The target is an HTH marR-type domain-containing protein from Thermofilaceae.

Target sequence: MDEYTRELRSREDKGSRLQLDILRALVVFGGSLWLSEVPSAIERLYLGRLPALQLDTESVERAVSSLAAKGLVKAEERIRATEREGGERDRLIILADEKVRVSLTSDEVINEYYLSLSSELNTLRKS

Starting binder sequence: DKIKEFAKRIFKEQAKYNPKFRENFEEFLKESKGGSEEALKELLEIYIEDEGVSDKMKEIYRYLLEELKEN

All structures and binding effects described here are computational predictions, not measurements.

## Design 1: K56W+L64W

K56W+L64W is expected to be a much weaker binder than the starting sequence, which serves as the first reference. Both swaps lie in binder helix 4. W56 keeps the lysine's contact with target Y114 and adds S118, while W64 meets target L121 as the leucine did. Binder I3, however, loses target L124. The bulky indoles may disturb how the helices sit together, but neither can be blamed individually.

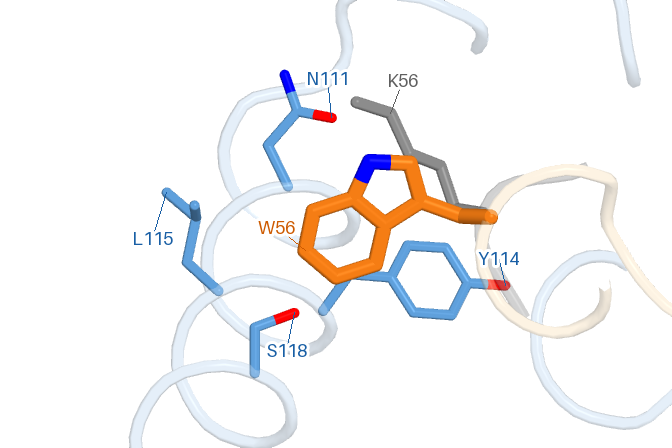
K56W near target N111, Y114 and S118, with the old side chain in gray, the new one in orange and target residues in blue. These views use one predicted model apiece and draw its polar contacts as dashes; the text follows the consensus of the predictions, so the two can differ.

## Design 2: Y17E+K56Y

Predicted affinity is far lower with Y17E+K56Y. Y17, at the end of binder helix 1, nestles among target F29, L33, E37, S40 and A41. Glutamate gains a salt bridge to target R44 but sits near the like-charged E37, and the backbone hydrogen bonds involving target W34 and S40 disappear. Binder K16 also loses its salt bridge to E37. Since Y56 retains target Y114, replacing an aromatic ring with an acid is the likelier cause, though it is not isolated.

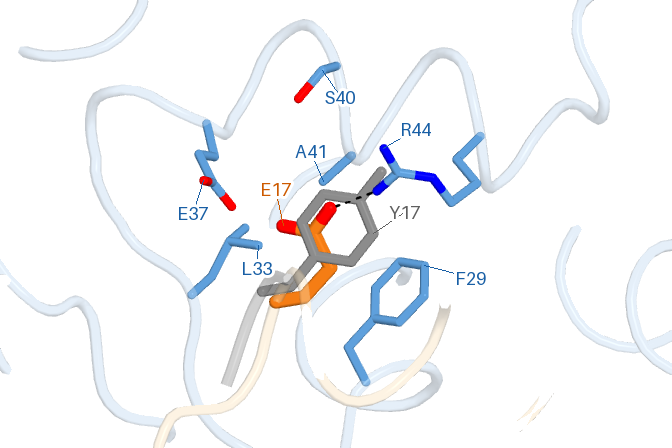
Y17E among target F29, L33, E37, S40, A41 and R44.

## Design 3: N18E

N18E is strongly disfavored by the calculation. In the loop after binder helix 1, N18 hydrogen-bonds to the backbone of target F29 and G30. Glutamate touches G30 and bonds to target S32 instead, while binder F21 loses G30 and binder Y17 loses its bond to the target S40 backbone. Asparagine's short amide can donate hydrogen bonds, which a carboxylate cannot, and this probably suits the exposed target backbone.

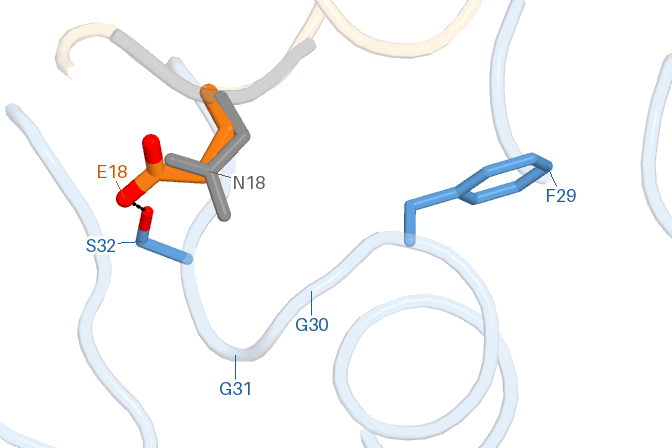
N18E beside target F29, G30, G31 and S32.

## Design 4: M57L

M57L is predicted to improve binding and becomes the reference. In binder helix 4, methionine contacts target Y114 and L117, whereas leucine contacts only Y114. Elsewhere, binder Q14 gains a hydrogen bond to the target V28 backbone, and binder K16 and Y17 gain bonds to target S40. The Y17 backbone bond to target W34 and the contact of binder I3 with target L124 are lost. The less flexible leucine may let the binder settle more favorably, an effect the local contacts alone do not explain.

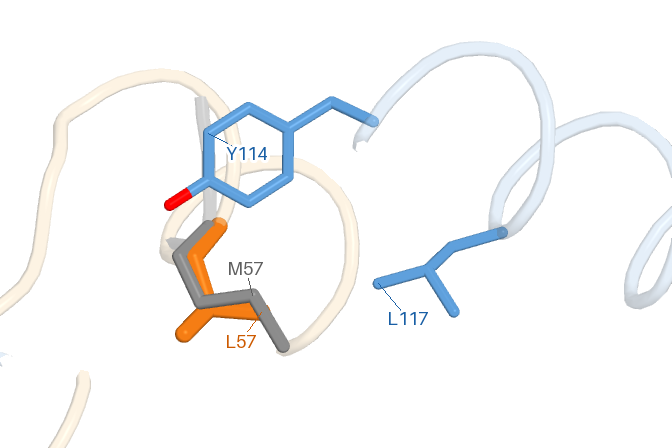
M57L next to target Y114 and L117.

## Design 5: K16R

K16R leaves predicted affinity essentially unchanged and is not adopted. Near the end of binder helix 1, arginine preserves the lysine's hydrogen bond to target S40 and also lies against target E37, forming a salt bridge. Binder Y17 gives up a hydrogen bond to S40, which may offset that gain.

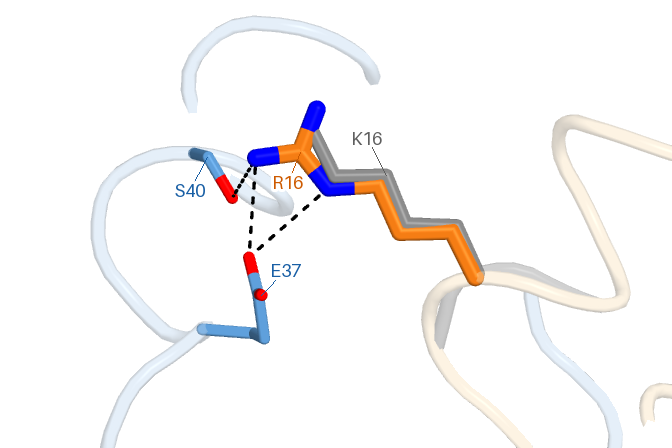
K16R with target E37 and S40.

## Design 6: I60Y+Y63Q

I60Y+Y63Q is expected to reduce affinity sharply. In binder helix 4, Y60 keeps the isoleucine's contact with target L117 and extends to S118. Q63 still meets target L121 but lacks the tyrosine's packing and hydrogen bond with target R125. Binder F6 also loses L117, and binder Q14 and K16 lose their hydrogen bonds to the target. Crowding at position 60, loss of the ring at 63, or both could be responsible.

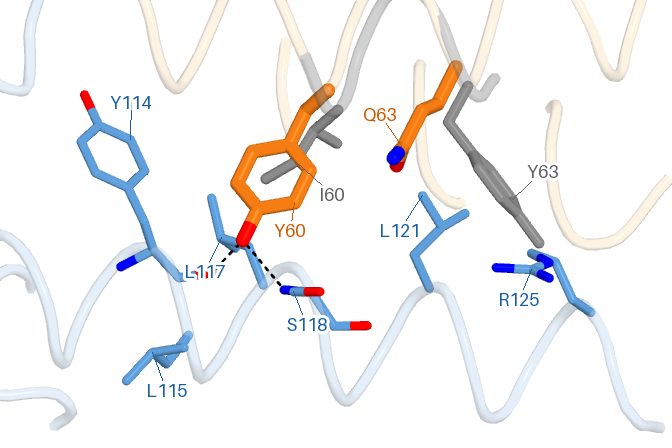
I60Y+Y63Q facing target L117, S118, L121 and R125.

## Design 7: P19M

The calculation disfavors P19M by a wide margin. At the start of binder helix 2, both proline and methionine rest against target W34 and L92. The differences are nearby: binder K16 and Y17 each lose a hydrogen bond to target S40, and binder F21 loses target G30. Proline restricts the backbone, so it plausibly holds this turn in a shape that positions its neighbors.

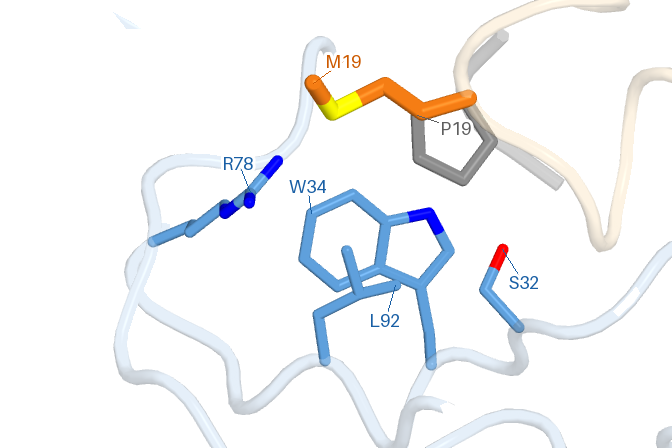
P19M near target S32, W34, R78 and L92.

## Design 8: K16R+Y17F

Predicted affinity is about the same with K16R+Y17F, so the reference stays. R16 again forms a salt bridge with target E37. F17 loses the tyrosine's hydrogen bonds to target S40 but keeps its packing partners and adds target R44. Because K16R alone is also neutral, the ring at position 17 appears to matter more than its hydroxyl.

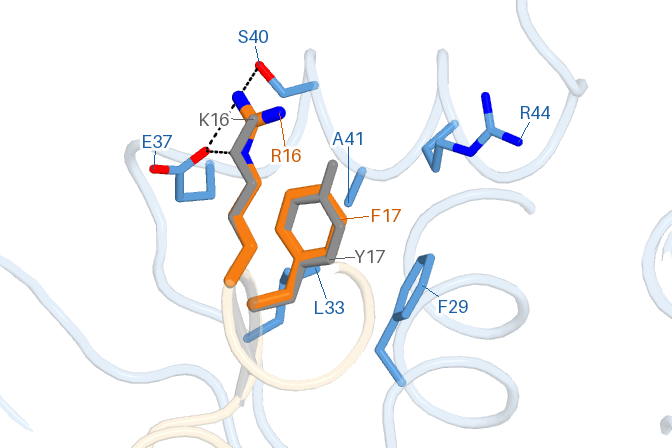
K16R+Y17F with target F29, L33, E37, S40, A41 and R44.

## Design 9: P19W+L57F

P19W+L57F is predicted to impair binding severely. W19 touches target W34 and L92, as proline does, and F57 reaches beyond target Y114 to V28, Y113 and L117. Despite this wider contact, binder K16 and Y17 lose hydrogen bonds to target S40, and binder S54 no longer lies against Y114. The result agrees with a need for proline at position 19, although F57 may contribute.

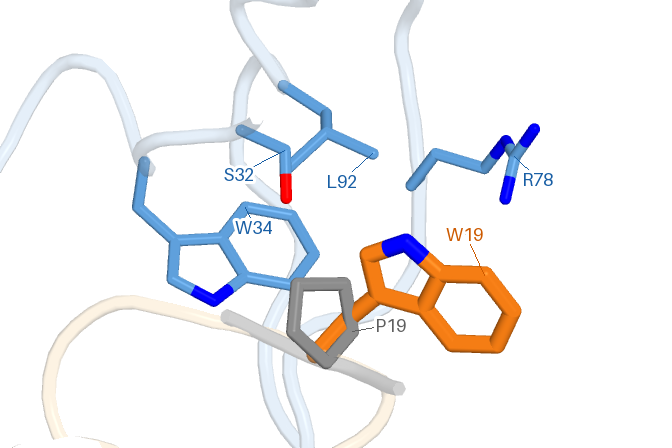
P19W near target S32, W34, R78 and L92.

## Design 10: S54A

S54A makes no appreciable difference to predicted binding and is not carried forward. In the loop before binder helix 4, serine both touches and hydrogen-bonds to target Y114. Alanine keeps only the nonpolar contact, suggesting that the hydrogen bond adds little.

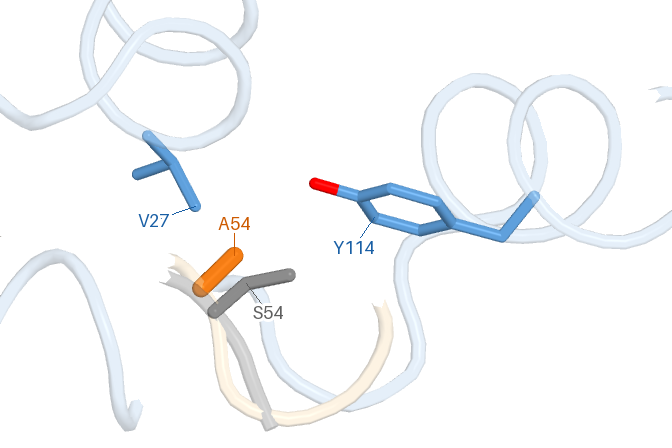
S54A beside target V27 and Y114.

## Design 11: Q14R

Q14R is expected to be a far weaker binder. Like glutamine, arginine at this helix 1 position bonds to the target V28 backbone and lies against target F29. Yet binder Y17 loses its hydrogen bonds to target S40, and binder F21 loses target G30. The longer, charged side chain may fit poorly beside these nonpolar residues and displace the surrounding interface.

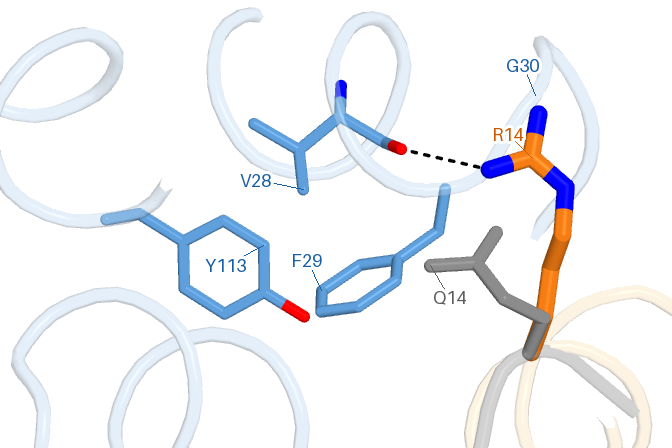
Q14R near target V28, F29, G30 and Y113.

## Design 12: Y17A+L64Y

Predicted affinity drops steeply with Y17A+L64Y. The binder cannot be placed reliably on the target, so no new contacts can be described. Alanine removes the ring that sits among target F29, L33 and A41, while tyrosine brings a larger, more polar group to the position facing target L121. Loss of the ring is a plausible cause, but the two swaps are not separated.

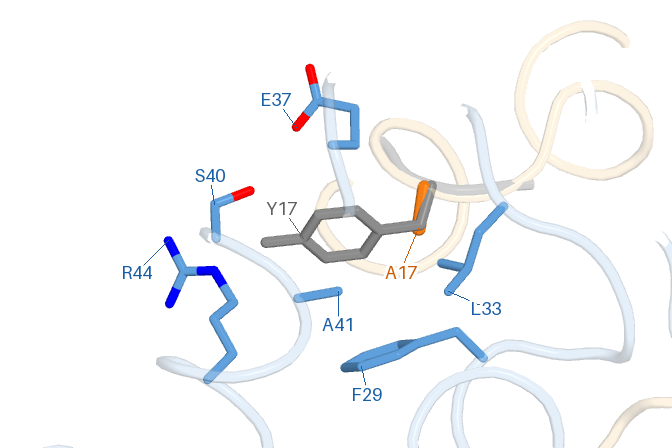
Y17A with target F29, L33, E37, S40, A41 and R44.

## Design 13: L64F

The calculation neither favors nor disfavors L64F, and the reference is kept. Phenylalanine contacts target L121 just as leucine does. This helix 4 position evidently has room for a nonpolar ring but seems to gain nothing from it.

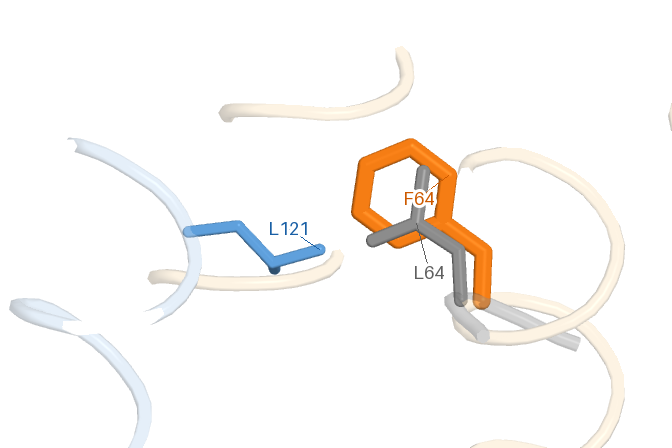
L64F against target L121.

## Design 14: S54R+L57F

S54R+L57F is expected to reduce affinity greatly. R54 extends to target V27, T105 and I110 and hydrogen-bonds to N111 and the backbone of L104 and T105, while F57 adds target L117. Across the interface, however, binder Y17 loses target L33 and E37, and binder K16 loses its bond to target S40. The larger side chains may gain local contacts by shifting the whole binder. L57F also occurs in design 9, but never alone, so its share is uncertain.

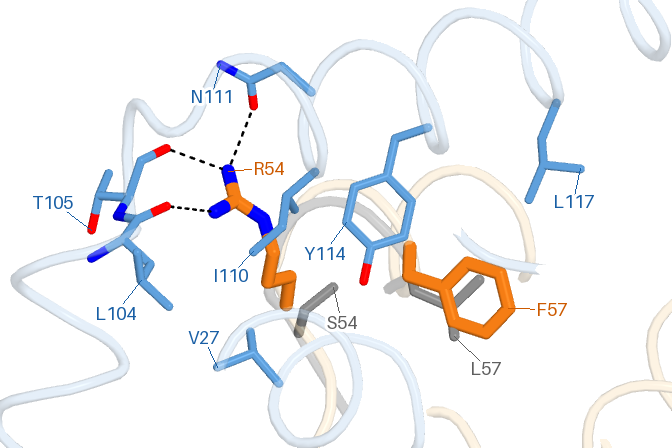
S54R+L57F among target V27, T105, I110, N111, Y114 and L117.

## Design 15: F6K

Predicted affinity is lower with F6K. In binder helix 1, phenylalanine covers target L117, E120, L121 and L124. Lysine forms a salt bridge with E120 and keeps the other contacts except L117. The charge pair apparently does not compensate for removing a broad nonpolar ring from this leucine-rich patch.

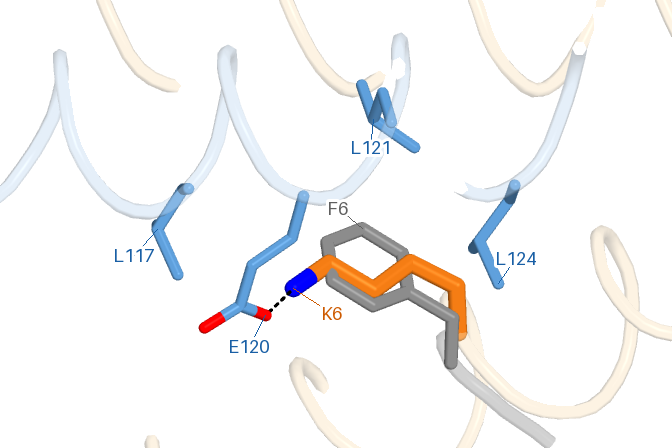
F6K facing target L117, E120, L121 and L124.

## Design 16: K16R+E67W

K16R+E67W is expected to enhance affinity and becomes the reference. R16 adds packing and a salt bridge with target E37 while keeping the bond to target S40. In binder helix 4, W67 gives up the glutamate's salt bridge to target R125 and only grazes that residue. Binder I3 regains target L124. K16R alone is neutral, which points to E67W or the combination, though the tryptophan's own contacts do not explain the gain.

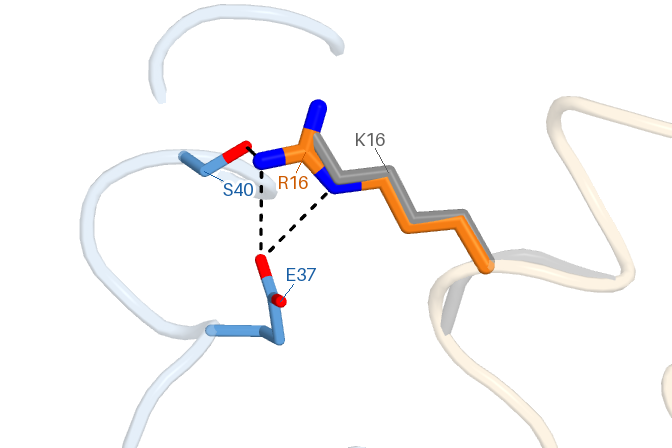
K16R alongside target E37 and S40.

## Design 17: R22I+L64F

R22I+L64F is heavily disfavored by the calculation. In binder helix 2, R22 only brushes target A81, and isoleucine makes similarly marginal contact with target W34. F64 still meets target L121, and binder R9 moves near the like-charged target R44. L64F is neutral on the previous reference, so R22I is the likelier cause, but the contacts offer little explanation.

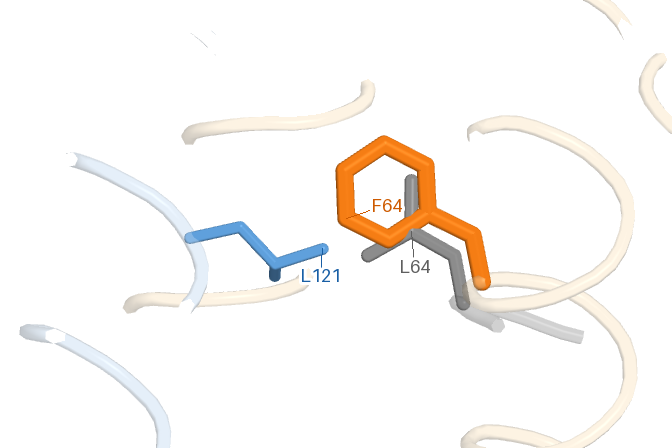
L64F next to target L121.

## Design 18: K56R+Y63G

With K56R+Y63G, predicted binding holds roughly steady, and neither swap is kept. R56 retains the contact with target Y114 and the hydrogen bond to N111 but loses the bond to the T105 backbone. Glycine removes nearly all of the tyrosine's contact with target L121 and R125. Binder W67 now rests against R125 and may compensate for the missing ring.

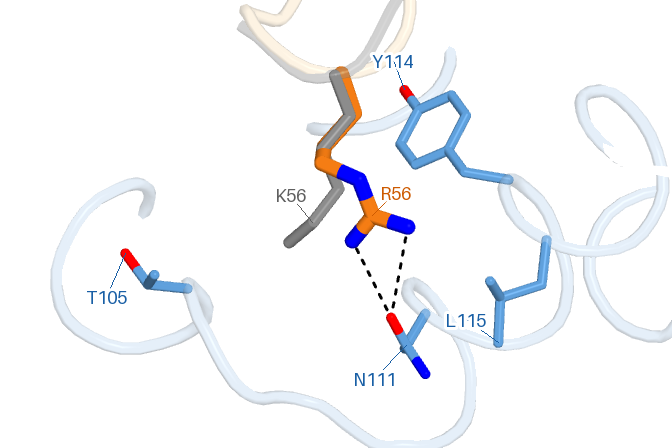
K56R near target T105, N111 and Y114.

## Design 19: F11I+L64V

F11I+L64V is expected to bind about as well as the reference and is not adopted. Position 11 in binder helix 1 makes no consistent target contact with either side chain. The shorter V64 scarcely reaches target L121, but binder I3 shifts from target L124 to L121, possibly filling the gap. Binder R16 also stops lying against target E37, with no evident net cost.

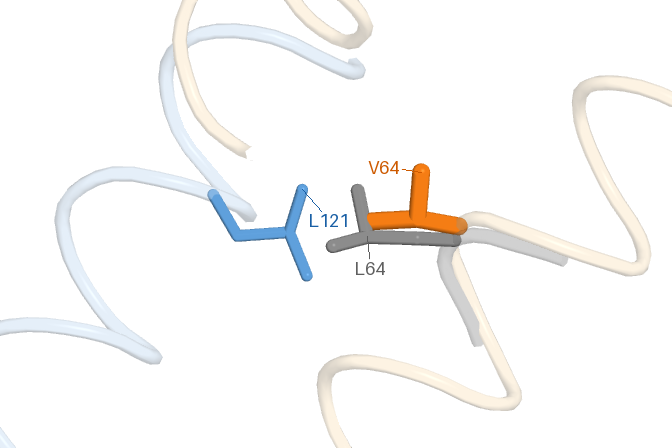
L64V opposite target L121.

## Overall best design

The best design is design 16, which carries K16R+M57L+E67W relative to the start. It is expected to be a stronger binder than the starting sequence, and its interface is modelled with confidence.

Final binder sequence: DKIKEFAKRIFKEQARYNPKFRENFEEFLKESKGGSEEALKELLEIYIEDEGVSDKLKEIYRYLLEWLKEN

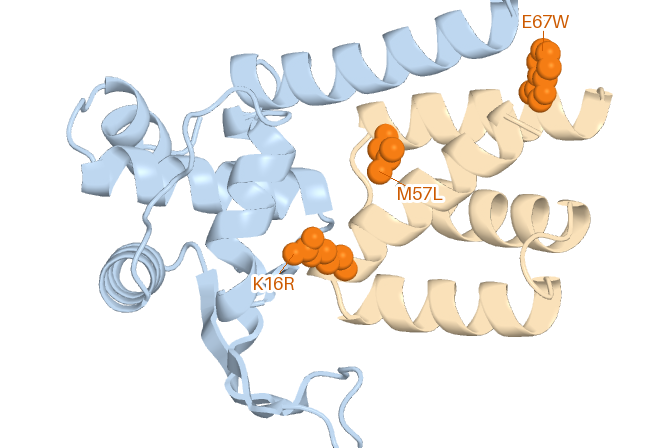
The final complex, with the target in pale blue, the binder in pale orange and the side chains that differ from the start as orange spheres.

## What the target wants

The predictions favor a binder that engages two regions. The first, around target F29, G30, L33 and W34, is met by the end of binder helix 1 and the turn into helix 2. It calls for glutamine at binder position 14, an aromatic ring at 17, asparagine at 18 to bond with the target backbone, and proline at 19. Lysine or arginine suits position 16, near target E37 and S40. Binder E13 pairs with target R44, although it is never varied.

The second region is the target helix bearing Y114, L117, L121 and L124. Here the predictions favor phenylalanine over lysine at binder position 6 and leucine over methionine at 57, with isoleucine retained at 60. Serine or alanine fits at 54, and a basic residue at 56. Position 64 accepts leucine, phenylalanine or, alongside F11I, valine. Tryptophan at 67 is favored together with R16, and Y63 appears dispensable in that setting when tested with K56R.

The calculations argue against introducing charge at binder positions 6, 14 or 18 and against replacing P19. Less certainly, because the swaps come in pairs, they also disfavor removing the ring at 17, replacing R22 with isoleucine, and adding bulky side chains at 54, 56, 57 or 60. Extra contacts or a new salt bridge often accompany lower predicted affinity when the fit around binder positions 14 to 21 is disturbed.